Reading a minibinder's interface, swap by swap

The target is a metal-sensing transcriptional repressor from Eggerthellaceae, or possibly one domain of it: MTDPTPAAQACCGKQKDTPRSDELQADLTRRINRAIGQLGGVKAMIEDNRYCGDVLTQLAAVESAVHAISGIVLTNHFHTCVVEQIQAGNEEIVDEALALVKKFSR

The starting binder has 74 residues: SSSKKEIAIRLVAILAEFLIDQINNAAAAAAARRRGGDDDDDGDDLVEDVVELAEEQIEQMPEVIDSIVEKVLS

In silico complex, binder last:
Amino acid sequence: MTDPTPAAQACCGKQKDTPRSDELQADLTRRINRAIGQLGGVKAMIEDNRYCGDVLTQLAAVESAVHAISGIVLTNHFHTCVVEQIQAGNEEIVDEALALVKKFSR
Amino acid sequence: SSSKKEIAIRLVAILAEFLIDQINNAAAAAAARRRGGDDDDDGDDLVEDVVELAEEQIEQMPEVIDSIVEKVLS
Repeated sequence: MTDPTPAAQACCGKQKDTPRSDELQADLTRRINRAIGQLGGVKAMIEDNRYCGDVLTQLAAVESAVHAISGIVLTNHFHTCVVEQIQAGNEEIVDEALALVKKFSR
Repeated sequence: SSSKKEIAIRLVAILAEFLIDQINNAAAAAAARRRGGDDDDDGDDLVEDVVELAEEQIEQMPEVIDSIVEKVLS
């Protein structure tokens, strides 16, 4: 493979020899589905002109859950792409990892 | 050798910053839940998921750090 080049492949550099585990897939899916369900409730609260404090409380919970989901994805990125790129001598991946953490953490 | 040590130190610092962020997210979620056990929203399951994840991350972080450092230094 010497061709085309989506940025995602440049970051990772390899096909997954070890696919994401069934447990990780199920965990991510469950957390996403719960967040989707909660946002549906928030939409209904907005349509019903509910008190903004109640809406904000629900949104805060969803925001925390989405942030946690992002953390799971980033942890998997460290275990796979970042480690493999460092082993391949691509030290630029460290700068990219730092940028991701700073973007994620803010 | 020195370059590899510097890379490992930077990665440990990055992982520590990441863990601190996850702990702060869990603390914020727990505070928003209002620890009275009030049944005032349907977000309690989401908050429990966030707190449990942070606990697991704290437990797993030493192994994550060791694995990454070992691979960087080898």

The site is mostly helical. The binder's first helix lies along a hydrophobic stretch that includes the target's Phe78, Leu98 and Val101, then passes its His67 and Ser64. The second helix runs from the target's Arg34 and Gln38 toward its Val83 and Ile86. None of these binders has been made or tested, so every structure and binding effect is a prediction. Swaps are always in the binder, and each variant is built on and compared with the running best, initially the starting design.

What verdict would you give Leu11Ile, Gly43Ile and Leu46Thr for binding? Neutral; predicted binding is flat. Ile11 loses leucine's packing on the target's Ile86 and Val94, while Ile43 supplies a side chain that rests on its Thr57, Gln58 and Ala61. Thr46 covers less surface than leucine but hydrogen-bonds to the target's Gln38. Gains and losses may cancel.

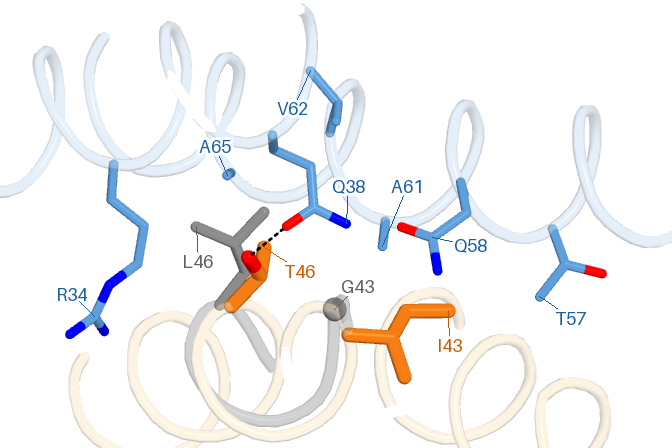
Leu46Thr and Gly43Ile near the target's Gln38, Gln58 and Ala61, with old side chains gray, new ones orange and target residues blue. Dashes in these pictures mark polar contacts in a single prediction; the discussion ignores those that don't recur across predictions.

Would you regret ordering Gln22His, Asn25Tyr and Leu53Tyr? Probably; predicted binding gets far worse, and the complex cannot be placed reliably. Gln22 only grazes the target, but Asn25 hydrogen-bonds to the backbone of target Ser64, and Leu53 rests on target Ala68 and Ile72. Bulky rings may not fit these spots.

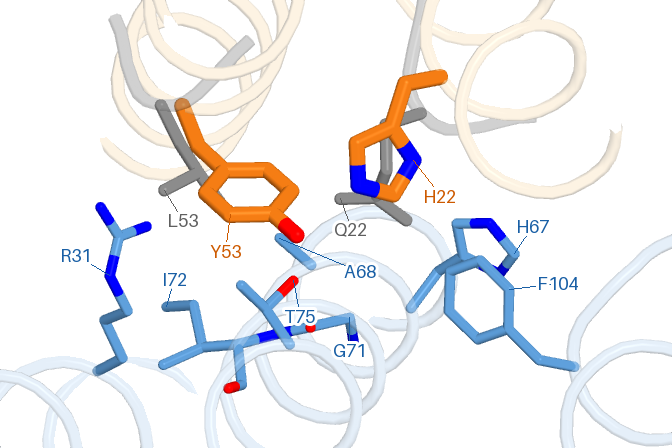
Leu53Tyr and Gln22His near the target's His67, Ala68 and Ile72.

Do Asp40Asn, Leu53Phe and Ile68Gly raise binding? They don't; it is predicted to fall sharply, with no dependable arrangement of the chains. Asp40 is peripheral. Phe53 again brings a ring to the spot by target Ala68, while Gly68 removes the side chain touching target Val83 and could loosen the binder's helix.

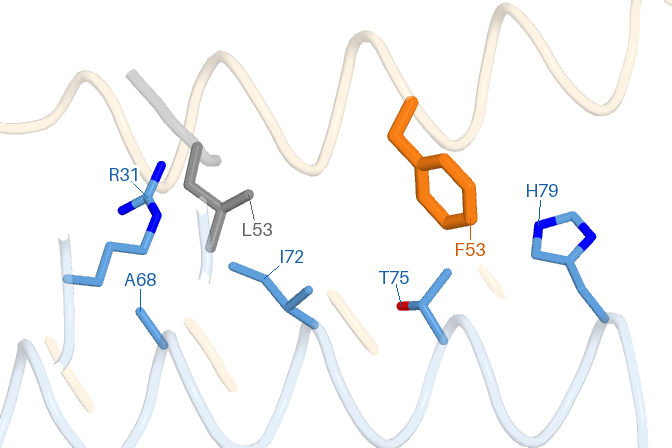
Leu53Phe laid onto the earlier design's pose, near the target's Ala68 and Ile72.

Is binding diminished with Phe18Met, Leu46Thr and Lys71Arg? No, it is predicted to be undiminished. Phe18 sits on the target's Gly71, Leu74 and Phe104; flexible, hydrophobic methionine keeps Leu74 and shifts toward Thr75, Phe78 and Val101. Thr46 again bonds to target Gln38. Arg71 keeps lysine's contact with target Val83 and hydrogen-bonds to the backbone of target His79.

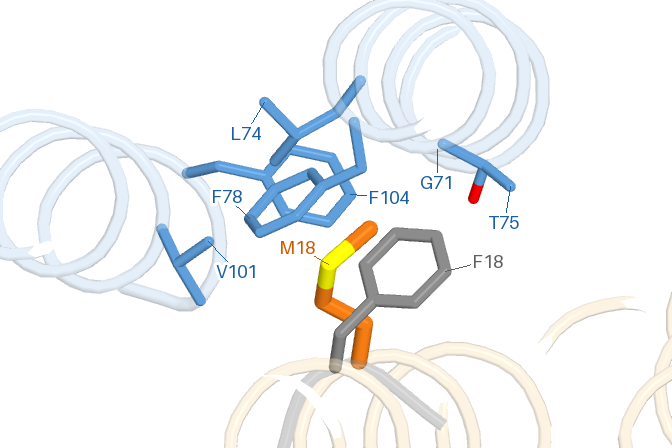
Phe18Met among the target's Leu74, Phe78, Val101 and Phe104.

With Leu11Met, Glu17Asn and Arg34Tyr, does the binder hold on any differently? Not really; its modelled hold is about the same. Met11 preserves contact with the target's Ile86 and Val94 and reaches its Val82. The shorter Asn17 leaves target Val101, and binder position 34 makes no lasting contact before or after.

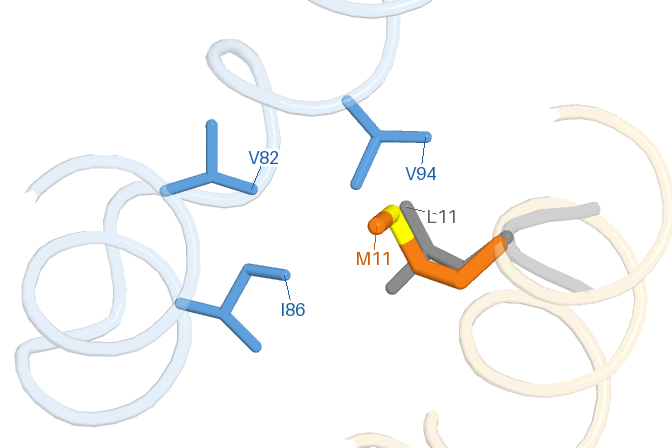
Leu11Met beside the target's Val82, Ile86 and Val94.

Are Asp21Glu, Asn25Asp and Leu46Ile tolerated without loss of affinity? No, much predicted affinity is lost, and the binding position becomes uncertain. The swaps look conservative, but Asp21 hydrogen-bonds to target His67, and a longer side chain may spoil that geometry. Asp25 also lacks the amide that can donate a hydrogen bond to the backbone of target Ser64. Ile46 reshapes the contact around target Ala61.

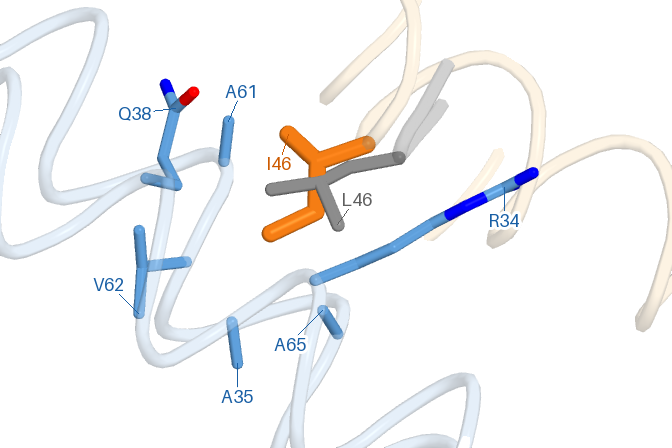
Leu46Ile near the target's Gln38, Ala61 and Ala65.

How would you judge Asn25Lys, Val64Asn and Val72Ile? Very unfavourable; predicted binding drops steeply, without a convincing complex. A long, charged lysine replaces the compact amide by target Ser64. Asn64 makes the contact with target His79 polar, and Ile72 adds bulk by target Ile86. Position 25 is a recurring suspect, though never changed alone.

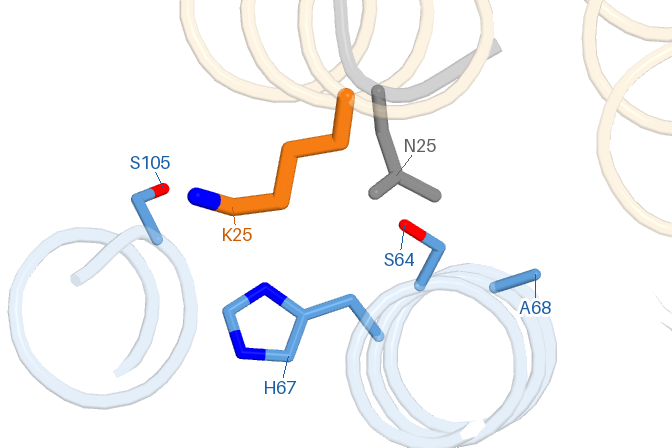
Asn25Lys near the target's Ser64 and His67.

Would ordering Asp41Ser, Asp42Glu and Val47Glu be a cause for regret? Not really; predicted binding is essentially unchanged. Ser41 and Glu42 stay clear of the target, while Glu47 settles against target Ala61, which valine only brushes. This edge seems to accommodate polar side chains.

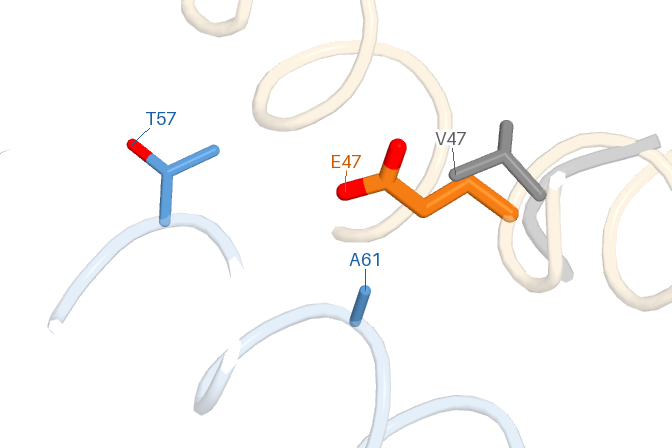
Val47Glu near the target's Thr57 and Ala61.

Say whether Asp21Phe, Ala32Ser and Lys71Val raise binding. They don't; predicted binding is far lower, and no reliable complex emerges. Phenylalanine cannot reproduce aspartate's hydrogen bond to target His67, and valine may be too short to follow lysine across target Val83 and Gln87. Ala32 has little contact to lose.

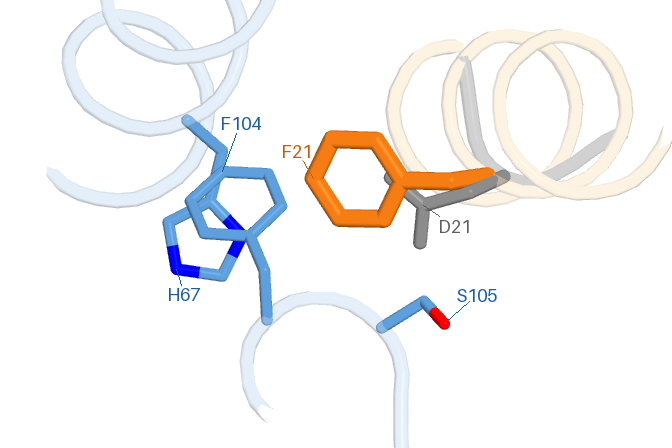
Asp21Phe near the target's His67, Phe104 and Ser105.

Do Asp42His, Asp45Trp and Ile68Trp diminish binding? No, the predicted strength holds level. His42 and Trp45 only skim the target's Gln38 and Arg34, respectively. Trp68 trades target Val83 for target Phe78, so there is evidently room for a large hydrophobic ring here.

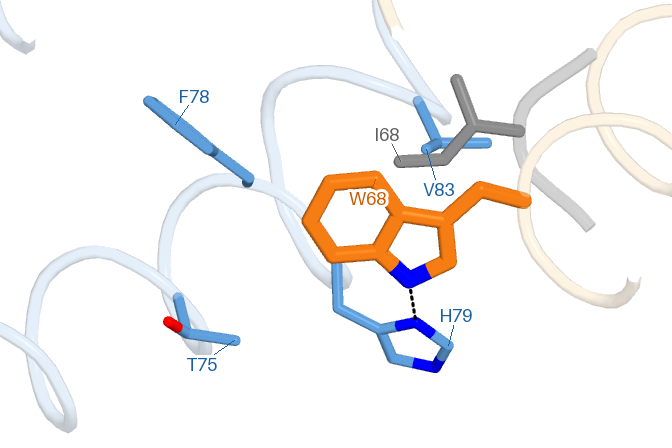
Ile68Trp near the target's Phe78, His79 and Val83.

If we swap in Gln22Met, Val50Ala and Val72Ile, does the binder's grip change? Yes, it is predicted to weaken. Ala50 keeps target Ser64 but loses valine's contact with target Ala65. Met22 hardly meets the target, and Ile72 stays on target Ile86. Elsewhere, the binder's Leu11 and Asp21 lose some packing. A gap at position 50 is a plausible contributor.

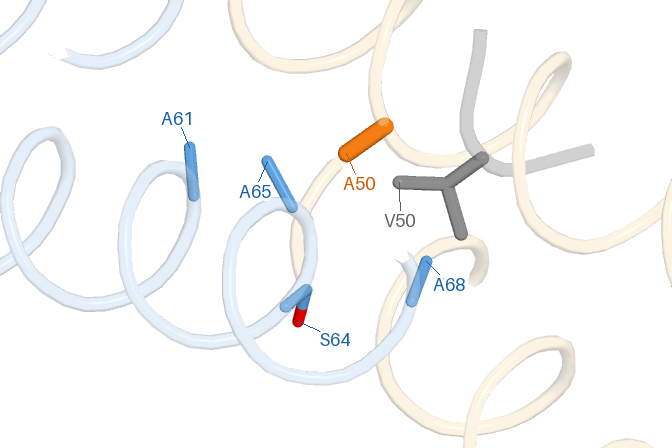
Val50Ala near the target's Ser64 and Ala65.

Does affinity survive Ile14Glu, Leu46Val and Asp49Ile? No, the predicted loss is large, and the docking is unreliable. Glu14 brings charge to where isoleucine nestles among the target's Phe78, Leu98 and Val101, and burying a charge is usually costly. Ile49 cannot keep the salt bridges to the target's Arg30 and Arg34, and Val46 shortens a well-packed side chain.

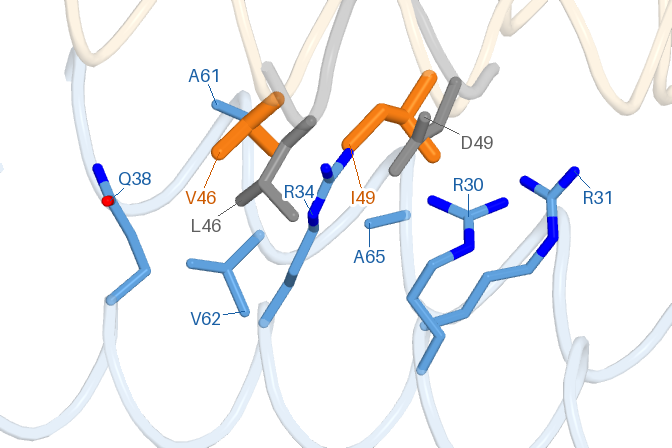
Leu46Val and Asp49Ile laid onto the earlier design's pose, near the target's Arg30, Arg34 and Ala61.

What is your verdict on Leu15Lys, Phe18Asp and Gln22Lys? Strongly unfavourable; predicted binding plunges, leaving no trustworthy placement. Leu15 covers target Phe78, and Phe18 covers target Leu74 and Phe104. Charged replacements would likely give up water with little in return, unlike methionine at 18. Lys22 adds further charge nearby.

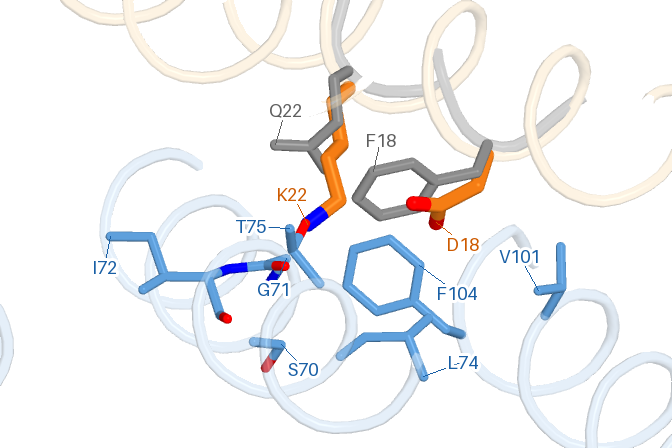
Phe18Asp and Gln22Lys laid onto the earlier design's pose, near the target's Gly71, Leu74 and Phe104.

Is a variant with Ile14Arg, Ala32Gln and Asp49Lys one you would regret ordering? Probably; predicted binding is much worse, and its location is in doubt. Arg14 brings positive charge to the hydrophobic patch around target Leu98, while Lys49 could repel the target arginines that aspartate pairs with. Gln32 alters a marginal contact. Positions 14 and 49 again change together, so their effects cannot be separated.

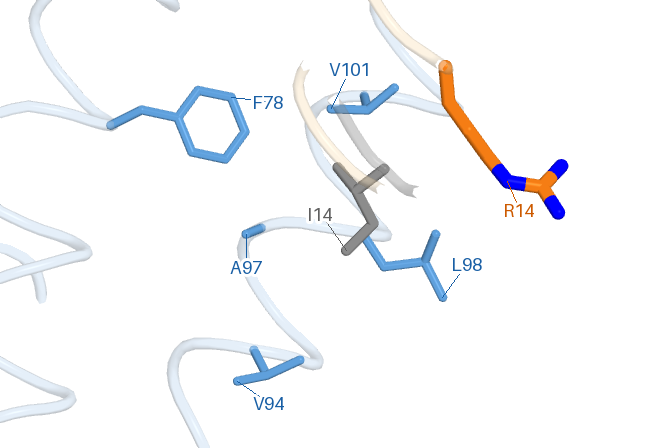
Ile14Arg laid onto the earlier design's pose, near the target's Phe78, Leu98 and Val101.

Do Ile7Asn, Gly43Glu and Asp49Tyr strengthen binding? They don't; it is predicted to be far weaker, with no settled complex. Tyr49 removes the negative charge facing the target's Arg30 and Arg34. Asn7 replaces hydrophobic packing against target Glu91, and Glu43 adds charge near target Ala61. Any of these could contribute.

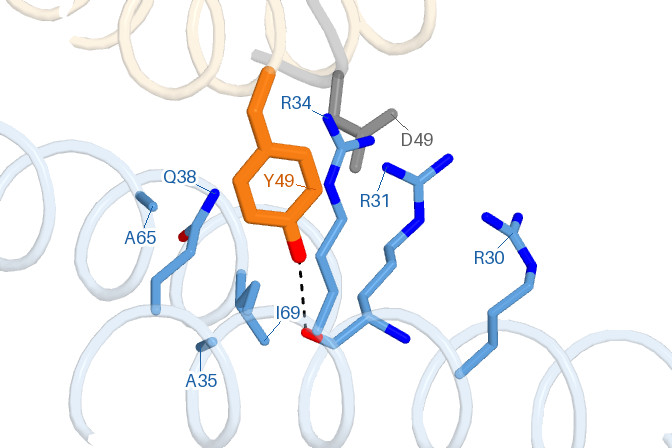
Asp49Tyr near the target's Arg30, Arg31 and Arg34.

Is binding reduced by Ile7Arg, Ala29Ser and Val50Leu? Yes, greatly in the prediction, which finds no secure placement. Arg7 might seem a good partner for target Glu91, but the target's hydrophobic Ile86 and Val94 lie close by. Leu50 may crowd target Ser64 and Ala65, while Ser29 changes only a glancing contact.

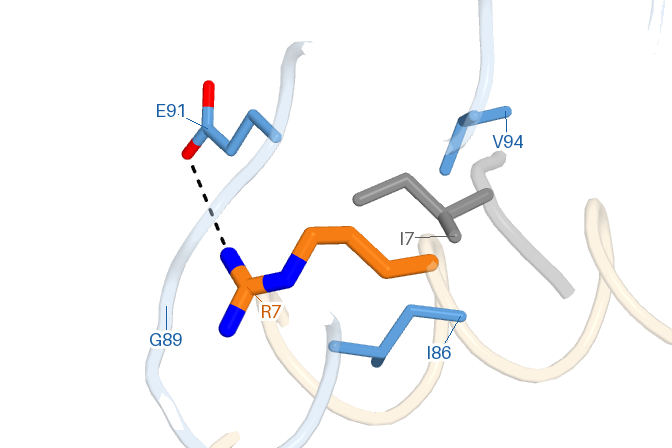
Ile7Arg near the target's Ile86, Glu91 and Val94.

Does the binder hold on differently with Phe18Met, Asn25Met and Leu46Thr? Yes, it is predicted to lose much of its hold, and its position is unresolved. Met18 and Thr46 are tolerated alongside Lys71Arg, so suspicion falls on Met25, which cannot make asparagine's hydrogen bond to target Ser64. The comparison is imperfect because Arg71 is absent here.

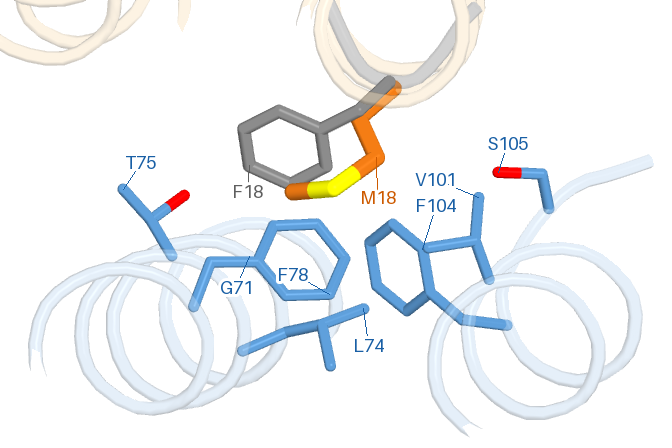
Phe18Met near the target's Leu74, Thr75 and Phe104.

Are Ser3Arg, Ala32Leu and Gly43Ile tolerated without loss of affinity? Yes, and predicted affinity even improves. All replace small residues that scarcely reach the target. Arg3 forms a salt bridge with target Glu91, Leu32 lies on the target's Ala60 and Ala61, and Ile43 on its Gln58 and Ala61. The binder's Asp21 also gains a hydrogen bond to the backbone of target Arg106. Added hydrophobic cover probably helps, although Ile43 also appears in a neutral variant and no swap is isolated. This becomes the running best, carrying all three forward.

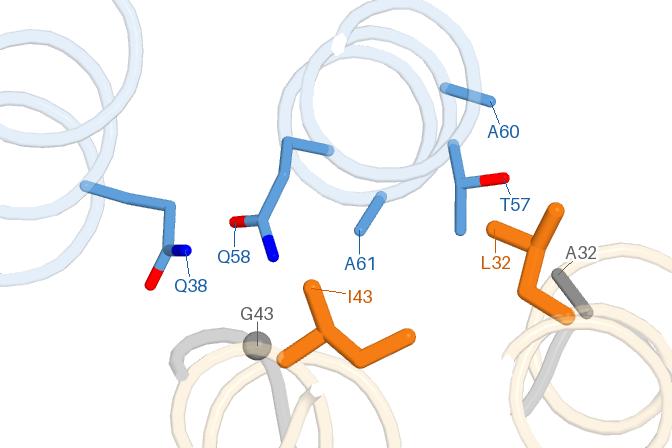
Gly43Ile and Ala32Leu near the target's Gln58, Ala60 and Ala61.

What verdict would you give Arg3Ser, Gln22Met and Leu53Asp? Favourable; predicted binding goes up. Asp53 exchanges leucine's packing on the target's Ala68 and Ile72 for a salt bridge with its Arg31, which neither aromatic tried here could form. Restoring Ser3 removes the salt bridge to target Glu91, but the binder's Ser2 now hydrogen-bonds to that residue. Met22 makes no lasting contact. The new charge pair is a plausible reason for the gain, though unproven. These swaps are kept.

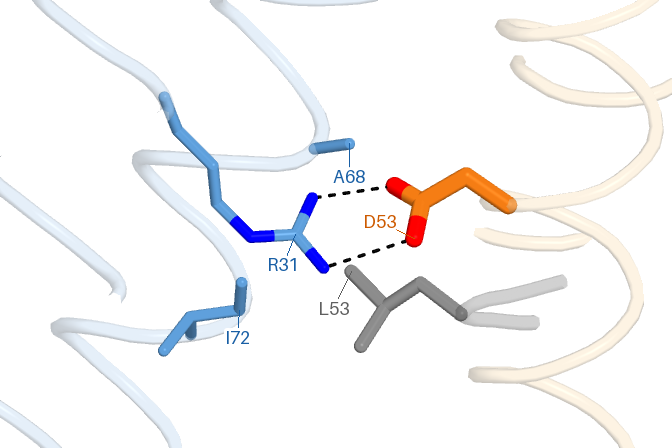
Leu53Asp near the target's Arg31, Ala68 and Ile72.

This last variant is the best overall, with a confidently modelled interface and far better predicted binding than the start. It retains Gln22Met, Ala32Leu, Gly43Ile and Leu53Asp: SSSKKEIAIRLVAILAEFLIDMINNAAAAAALRRRGGDDDDDIDDLVEDVVEDAEEQIEQMPEVIDSIVEKVLS

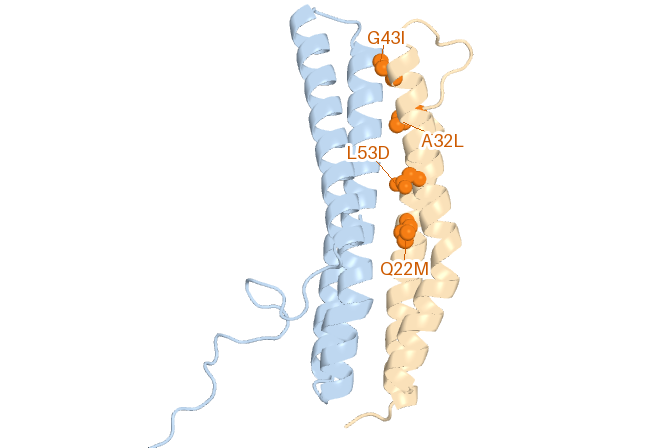
The whole final complex, with the target pale blue, the binder pale orange and side chains that differ from the start as orange spheres.

So what does this target want? The predictions favour hydrophobic binder residues at 14, 15 and 18, covering the target's Leu74, Phe78, Leu98 and Val101, with methionine an acceptable alternative at 18. Beside them, they favour the short polar Asp21 and Asn25, hydrogen-bonded to target His67 and Ser64. They also favour Leu32 and Ile43 around the target's Thr57 to Ala61, valine at 50 and aspartate at 53, facing target Arg31. Positions 11, 46 and 68 allow some variety, while the swaps tried at 41, 42 and 45 come with little predicted change.

The predictions argue against charge at 14, 15 or 18, rings at 53, and replacing Ile7, Asp21, Asn25 or Val50. Asp49 also looks safer kept, although its salt bridges are not among the final design's contacts. Because swaps always come in groups, these preferences are inferences, best supported at Asn25.